Researcher: The target is a nucleotidyltransferase substrate binding protein from Clostridium, possibly one domain of it.

Target sequence: MGKRLGEKVSDFVKALARLDEALKKDITDDIIIDGIIQRFEFTFEQSWKVMKSYLEEQGIIDEEISPRSTIKIAYKHKIIVDGEIWIEMMLDRNRTSHMHDETIGRNIVERIRKSYIAEFNNLKAFLQTY

Starting nanobody, numbered sequentially: EVQLLESGGGLVQPGGSLRLSCAASGRTFRLYFMAWFRQAPGKERELVSEITLSGNATYADSVKGRFTISRDNSKNTLYLQMNSLKPEDTAVYYCNAIGAEDFGEEDYWGQGTLVTVSS

This is the structural model for those sequences.
């Protein structure tokens, strides 16, 4: 693992750990919901950038690609388990920067708990055994 | 490259029902969050309902309990079932495939279908 990729893996793992910590808190308080969403946003940003860095190091890509393209290529190369969940994460990440609806926010937190955290952990496991 | 075509609008009495359809072209329909927006005369366009890839739906407070969004990925079609319609629901209704704006993707919009609720 090259030094640049190793740094991005470390950044992603740290971000995921902070998200895990927030998910353990009582979500009756709106401030906790906001904190979880903020940490999800950052974790997703780190995750797709580390995927891109991995694909570059492997020589699979050498061009600028979007998060949507990065996810599709990562799925094709078995770096991630469920490409559709990752696309859903991307769309939720985009929604969180443009929304102020508490109901939408709580629905996103539910999806993080039920689906997204598992996909982040699958990516972490892939990168740590690489 | 998603093209959207709404249908099902019309004139209906208060308390009535309508079902809107939005036909999408393209195999990528299933990879978008889909939404219905509406715009009444003199008002800003507002979100009515949205539905995720996995089928999780959300609704504006003003339509909750009366409207139901659904999608059929095999037919590339989005639906809005509107029950217990009120004069306040009068608007042009737009189908929307939600792009990831923060990642340089644009939304796709239909041309709209008019719903008029009047006696």
């Amino acid at each position: 693992m090259g030094k640049r990729l190793g740094e991005k893996v470390s950044d992603f793992v740290k971000a995921l750990a902070r998200l895990d910590e927030a998910l353990k808190k009582d979500i009756t308080d709106d401030i906790i919901i906001d904190g979880i969403i903020q940490r999800f946003e950052f974790t997703f940003e780190q995750s797709w950038k580390v995927m891109k860095s991995y694909l570059e190091e492997q020589g699979i890509i050498d061009e600028e690609i979007s998060p949507r393209s990065t996810i599709k290529i990562a799925y094709k190369h078995k770096i991630i388990v469920d490409g559709e969940i990752w696309i859903e994460m991307m769309l939720d990440r985009n929604r969180t920067s443009h929304m102020h609806d508490e109901t939408i926010g709580r629905n996103i937190v539910e999806r993080i708990r039920k689906s997204y955290i598992a996909e982040f952990n699958n990516l972490k496991a892939f990168l740590q055994t690489y | 490259e998603v093209q959207l075509l709404e249908s099902g609008g019309g004139l209906v009495q208060p308390g009535g029902s309508l079902r809107l359809s939005c036909a999408a072209s393209g195999r990528t329909f299933r990879l978008y969050f889909m939404a219905w927006f509406r715009q009444a005369p003199g008002k800003e366009r507002e979100l009515v309902s949205e539905i995720t890839l996995s089928g999780n739906a959300t609704y504006a407070d003003s339509v909750k309990g009366r409207f139901t969004i659904s999608r059929d990925n095999s037919k590339n079609t989005l639906y809005l079932q509107m029950n217990s319609l009120k004069p306040e629901d009068t608007a042009v209704y737009y189908c929307n495939a939600i792009g990831a704006e923060d990642f340089g993707e644009e939304d796709y919009w239909g041309q709209g279908t008019l719903v008029t609720v009047s006696s």

Modeller: All structures and binding changes here are computed, reflecting a model's assessment of each interface rather than measurements.

Researcher: What do Asp102Thr and Phe103Tyr do in the binder's CDR3?

Modeller: Predicted affinity holds about level, so the baseline stays. Thr102 gives up aspartate's salt bridge to target Arg93, and Tyr103 trades much of phenylalanine's packing for contact with target Arg68. The binder shifts, and a new salt bridge from its Glu50 to target Arg111 may compensate.

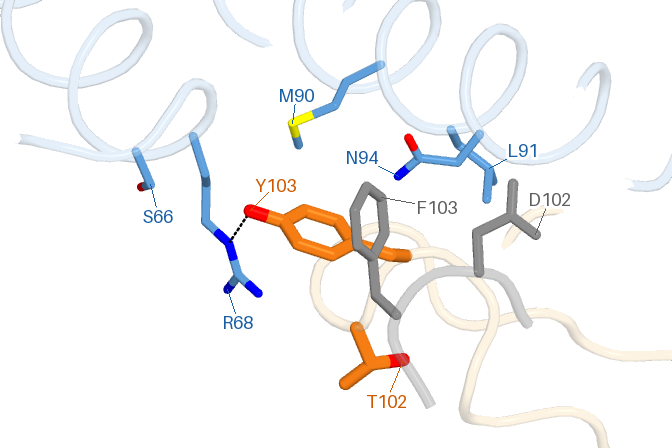
Asp102Thr and Phe103Tyr near target Arg68 and Met90, with the old binder overlaid on the new pose: old side chains gray, new orange, target blue. Only one of the repeated predictions is pictured each time, with dashes for its possible hydrogen bonds; only those that persist from model to model count as bonds in the text.

Researcher: And Thr58Asn in CDR2 with Glu105Leu in CDR3?

Modeller: Predicted affinity rises sharply, making this the baseline. Thr58 only grazed target Asn107, whereas Asn58 rests against it and hydrogen-bonds to target Arg111. Position 105 exchanges a salt bridge with target Arg68 for packing along target Asn94 and Arg95, whose aliphatic stem plausibly suits leucine. The pose moves too, so neither change gets sole credit.

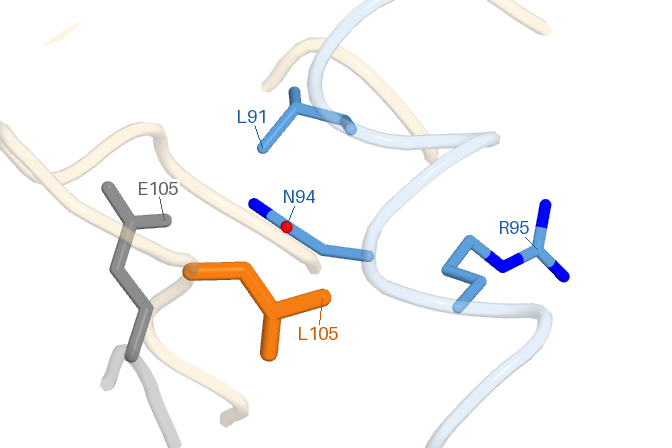
Glu105Leu near target Asn94 and Arg95, with the old binder overlaid on the new pose.

Researcher: What about Phe33Asp in CDR1, with Thr52Asp, Ser54His and Phe103Leu?

Modeller: These are expected to hurt badly, and no reliable complex emerges. Phe33 lay against target Glu88, Leu91 and Asp92, while Thr52 and Ser54 also met that glutamate. The new aspartates probably bring repelling charge to this acidic patch.

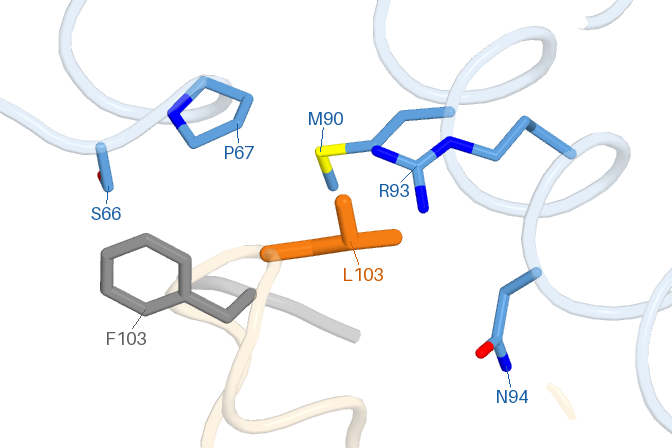
Phe103Leu beside target Ser66 and Pro67.

Researcher: Ser54Thr and Asn58Leu, both in CDR2?

Modeller: That mutant is predicted to bind more weakly. Thr54 keeps serine's hydrogen bonds to target Glu88 and adds packing. Leu58 touches target Asn107 and Glu110 but cannot hydrogen-bond to Arg111, a plausible cost. Binder Tyr32 also loses its hold on target Glu84 and Ile87.

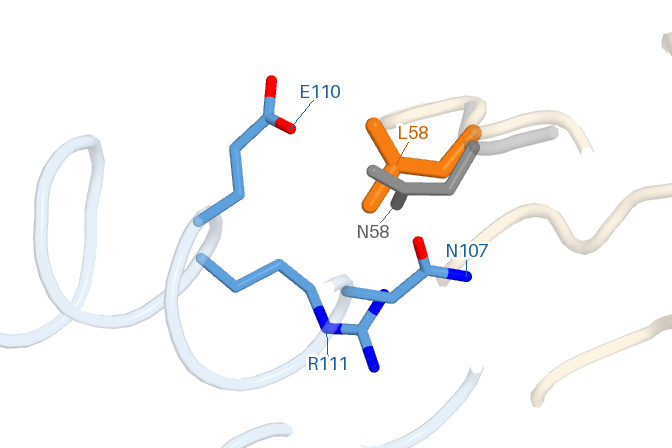
Asn58Leu beside target Asn107, Glu110 and Arg111.

Researcher: How do Phe29Ile and Tyr32Leu fare in CDR1?

Modeller: Predicted affinity falls steeply, leaving the pose uncertain. Tyr32 hydrogen-bonded to target Glu84 and lay against Ile87 and Leu91; leucine lacks its hydroxyl and reach. Phe29 had no stable target contact but may support the loop.

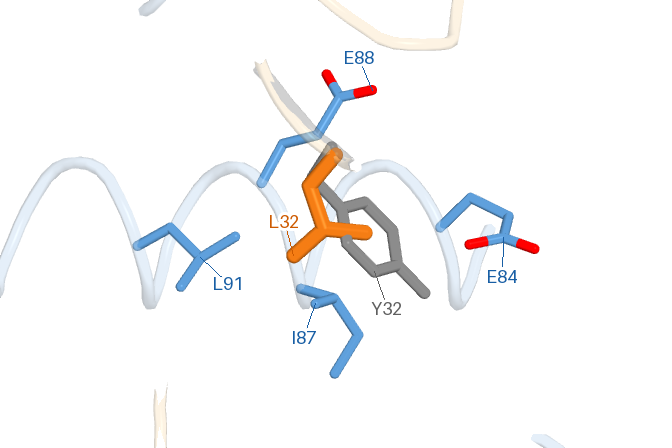
Tyr32Leu near target Glu84, Ile87 and Leu91, overlaid on the baseline pose.

Researcher: Suppose Ser54Thr comes with Phe33Leu?

Modeller: The pair is expected to help and becomes the baseline. The smaller Leu33 keeps contact with target Leu91 and Arg95 while leaving the acidic Glu88 and Asp92. Thr54 retains its hydrogen bonds and packs against target Glu84, Ile85 and Glu88, presumably aided by its methyl group. Tyr32 lets go here too, so that loss alone seems tolerable.

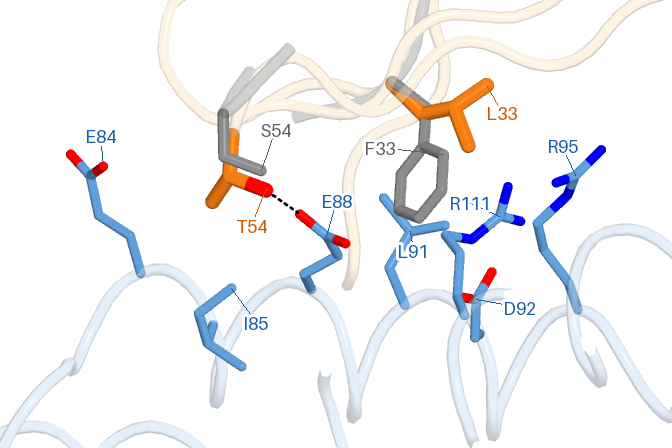
Phe33Leu and Ser54Thr near target Ile85, Glu88, Leu91 and Arg95.

Researcher: Gly99Tyr with Ala100Gly, in CDR3?

Modeller: Together they are predicted to bind much more weakly, with no dependable pose. Gly99 only brushed target Leu91, while Ala100 sat against target Met90 and Leu91. Moving bulk between these positions may disturb the loop, though the contacts cannot settle that.

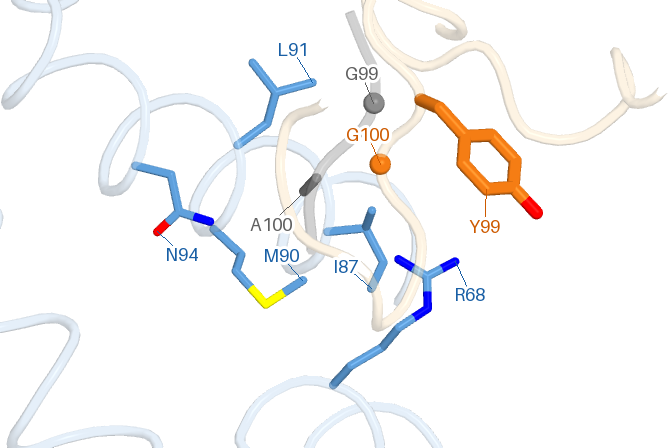
Gly99Tyr and Ala100Gly near target Arg68, Met90 and Leu91, overlaid on the baseline pose.

Researcher: And Ala100Gly with Glu106Leu?

Modeller: Predicted affinity falls. Without a methyl group, position 100 only skims target Met90 and Leu91, and binder Leu33 also leaves that leucine. Position 106 has no lasting contact either way, so thinner hydrophobic packing may be the cost in this mutant.

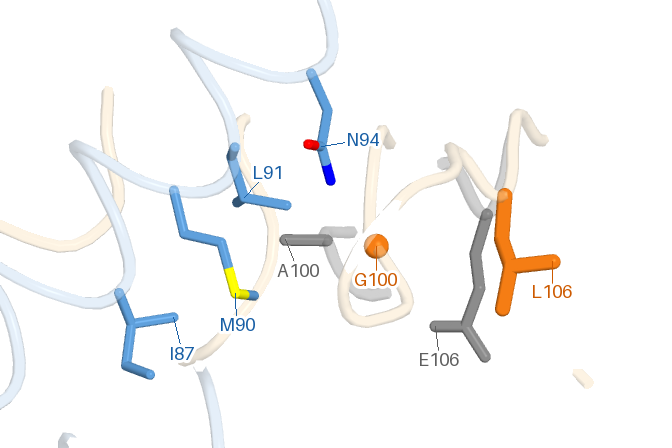
Ala100Gly and Glu106Leu, with target Met90 and Leu91.

Researcher: What if Ala100Gly accompanies Leu53Pro in CDR2?

Modeller: That is expected to hurt greatly. Leu53 covered target Glu84, Ile87 and Glu88; proline, shorter and more rigid, meets Glu88 and Leu91 instead. Gly100 again makes only glancing contact, and the salt bridge from binder Arg30 to target Glu84 disappears.

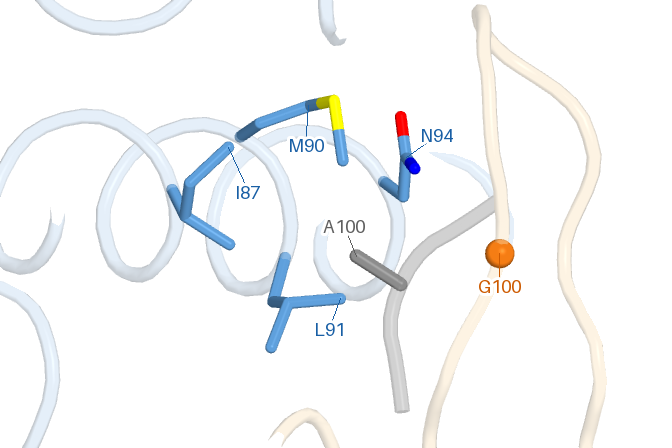
Ala100Gly near target Ile87, Met90 and Leu91.

Researcher: Take Glu50Asp, Leu53Met, Asp102Asn and Leu105Pro together.

Modeller: Predicted affinity drops far, and the binder has no convincing placement. Glu50 formed salt bridges with target Arg95 and Arg111, which a shorter aspartate may struggle to reach. Asp102 hydrogen-bonded to target Ser66 and the Arg68 backbone, and Leu53 and Leu105 supplied packing. Any of the changes could be responsible.

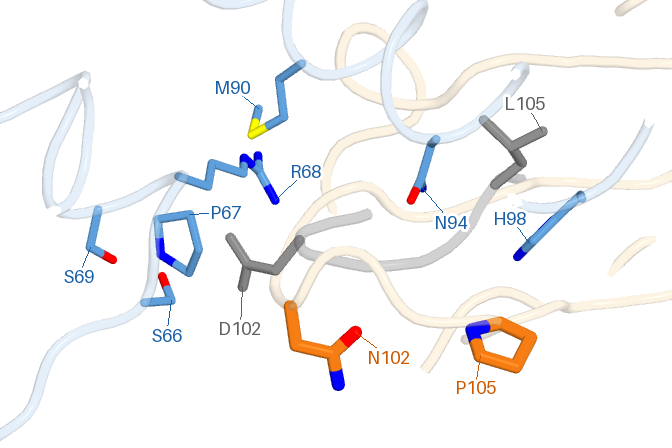
Asp102Asn and Leu105Pro near target Ser66, Arg68 and Asn94.

Researcher: How about Leu31Tyr, Asn56Gly, Asn58Asp and Leu105Phe?

Modeller: Much weaker binding is predicted, without a trustworthy pose. Leu31 was peripheral, but Gly56 removes a side chain that lay against target Arg111. Asp58 could repel target Glu110, by now a hydrogen-bond partner of Asn58, and Phe105 may crowd target Asn94 and Arg95.

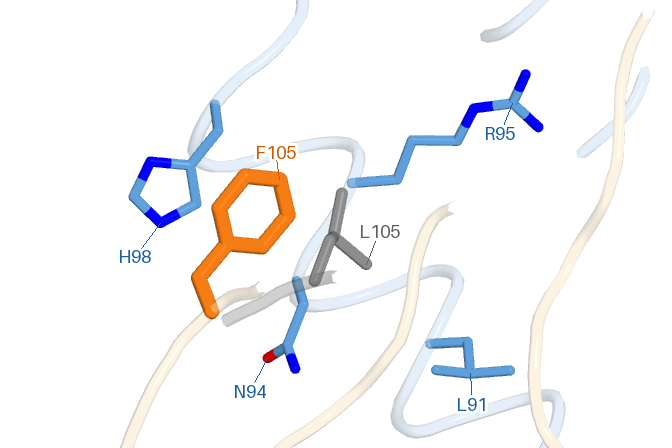
Leu105Phe beside target Leu91, Asn94 and Arg95.

Researcher: Ala100Val and Asp102Phe?

Modeller: They are expected to hurt severely. Val100, though larger than alanine, only grazes target Ile87 and Leu91. Phe102 cannot reproduce aspartate's side-chain hydrogen bonds around target Ser66 and finds no stable partner. Some CDR2 packing goes as well.

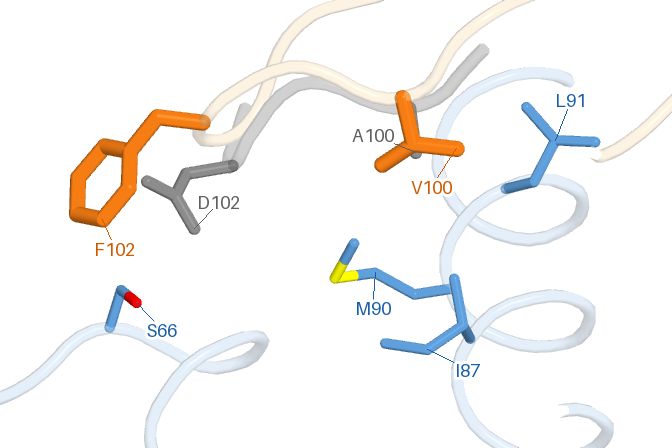
Ala100Val and Asp102Phe near target Ser66 and Leu91, with the old binder overlaid on the new pose.

Researcher: What happens with Gly99Tyr, Ala100Gly, Glu106Leu and Asp107Ser, all in CDR3?

Modeller: This mutant is predicted to bind more tightly and becomes the baseline. Tyr99 and the Gly100 backbone now hydrogen-bond to target Arg68, and binder Leu105 reaches target Leu91. Positions 106 and 107 make no stable contact, yet the first two changes fared badly without them. Replacing those acidic residues may let the loop settle differently, but the contacts don't show why.

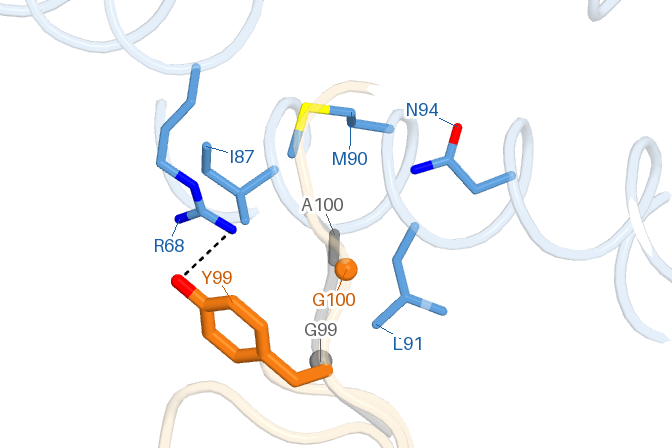
Gly99Tyr and Ala100Gly near target Arg68, Met90 and Leu91.

Researcher: And Asn58Phe with Asp102Leu?

Modeller: Predicted affinity falls substantially. Phe58 lies against target Asn107, Glu110 and Arg111, and Leu102 against target Trp48, Pro67 and Arg93. Both lose their predecessors' hydrogen bonds, suggesting that hydrophobic contact is a poor substitute here.

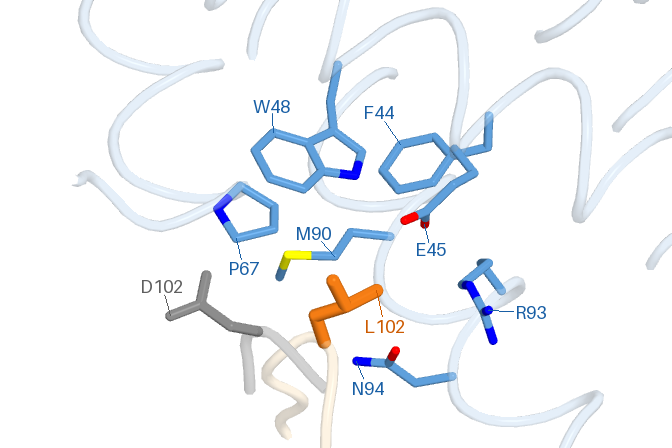
Asp102Leu near target Trp48, Pro67 and Arg93.

Researcher: What of Thr52Ser, Tyr99Val, Phe103Met and Leu105Ile?

Modeller: The mutant is predicted to bind far more weakly. Ser52 keeps the hydrogen bond to target Glu88 but loses packing on Arg111. Val99 and Gly100 make no hydrogen bonds to target Arg68, Met103 leaves target Pro67, and Ile105 misses target Leu91. These losses probably add up.

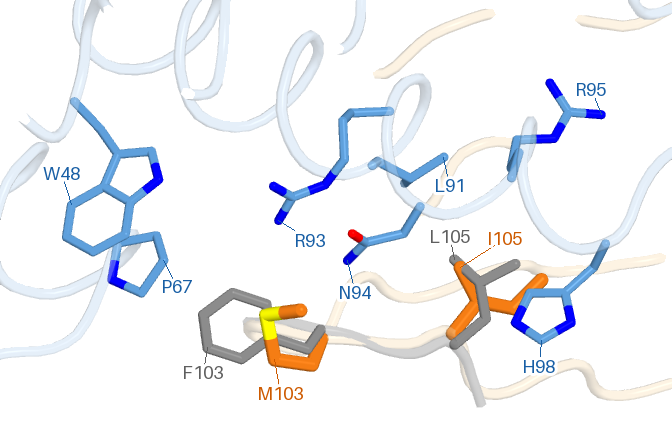
Phe103Met and Leu105Ile near target Pro67, Leu91 and Arg95.

Researcher: Which design comes out best?

Modeller: The baseline carrying Phe33Leu, Ser54Thr, Thr58Asn, Gly99Tyr, Ala100Gly, Glu105Leu, Glu106Leu and Asp107Ser. Its interface is confidently modelled, with predicted affinity far above the start.

Its sequence: EVQLLESGGGLVQPGGSLRLSCAASGRTFRLYLMAWFRQAPGKERELVSEITLTGNANYADSVKGRFTISRDNSKNTLYLQMNSLKPEDTAVYYCNAIYGEDFGLLSYWGQGTLVTVSS

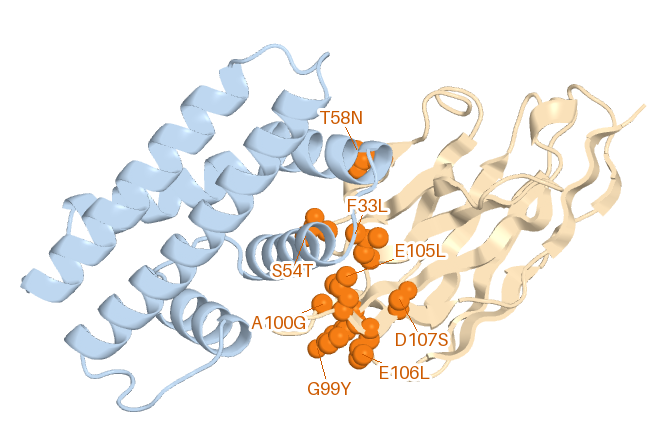
The final complex, target pale blue and binder pale orange, with side chains that differ from the start as orange spheres.

Researcher: So what does this target want from a binder?

Modeller: The predictions favor leucines at binder positions 33 and 105 against target Leu91 and Arg95, Leu53 against target Ile87, and Phe103 against target Pro67. Polar partners surround that packing: binder Thr52 and Thr54 for target Glu88, Arg30 for target Glu84, and Glu50 for target Arg95 and Arg111. Binder Asn58 hydrogen-bonds to target Glu110 and Arg111, and Asp102 to target Ser66. Tyr99 and Gly100 engage target Arg68, but are favored only alongside Leu106 and Ser107.

The predictions discourage acidic side chains facing target Glu88 or Glu110, hydrophobic replacements at binder positions 58 and 102, and proline at 53 or 105. Because the changes came in groups, these preferences remain inferences.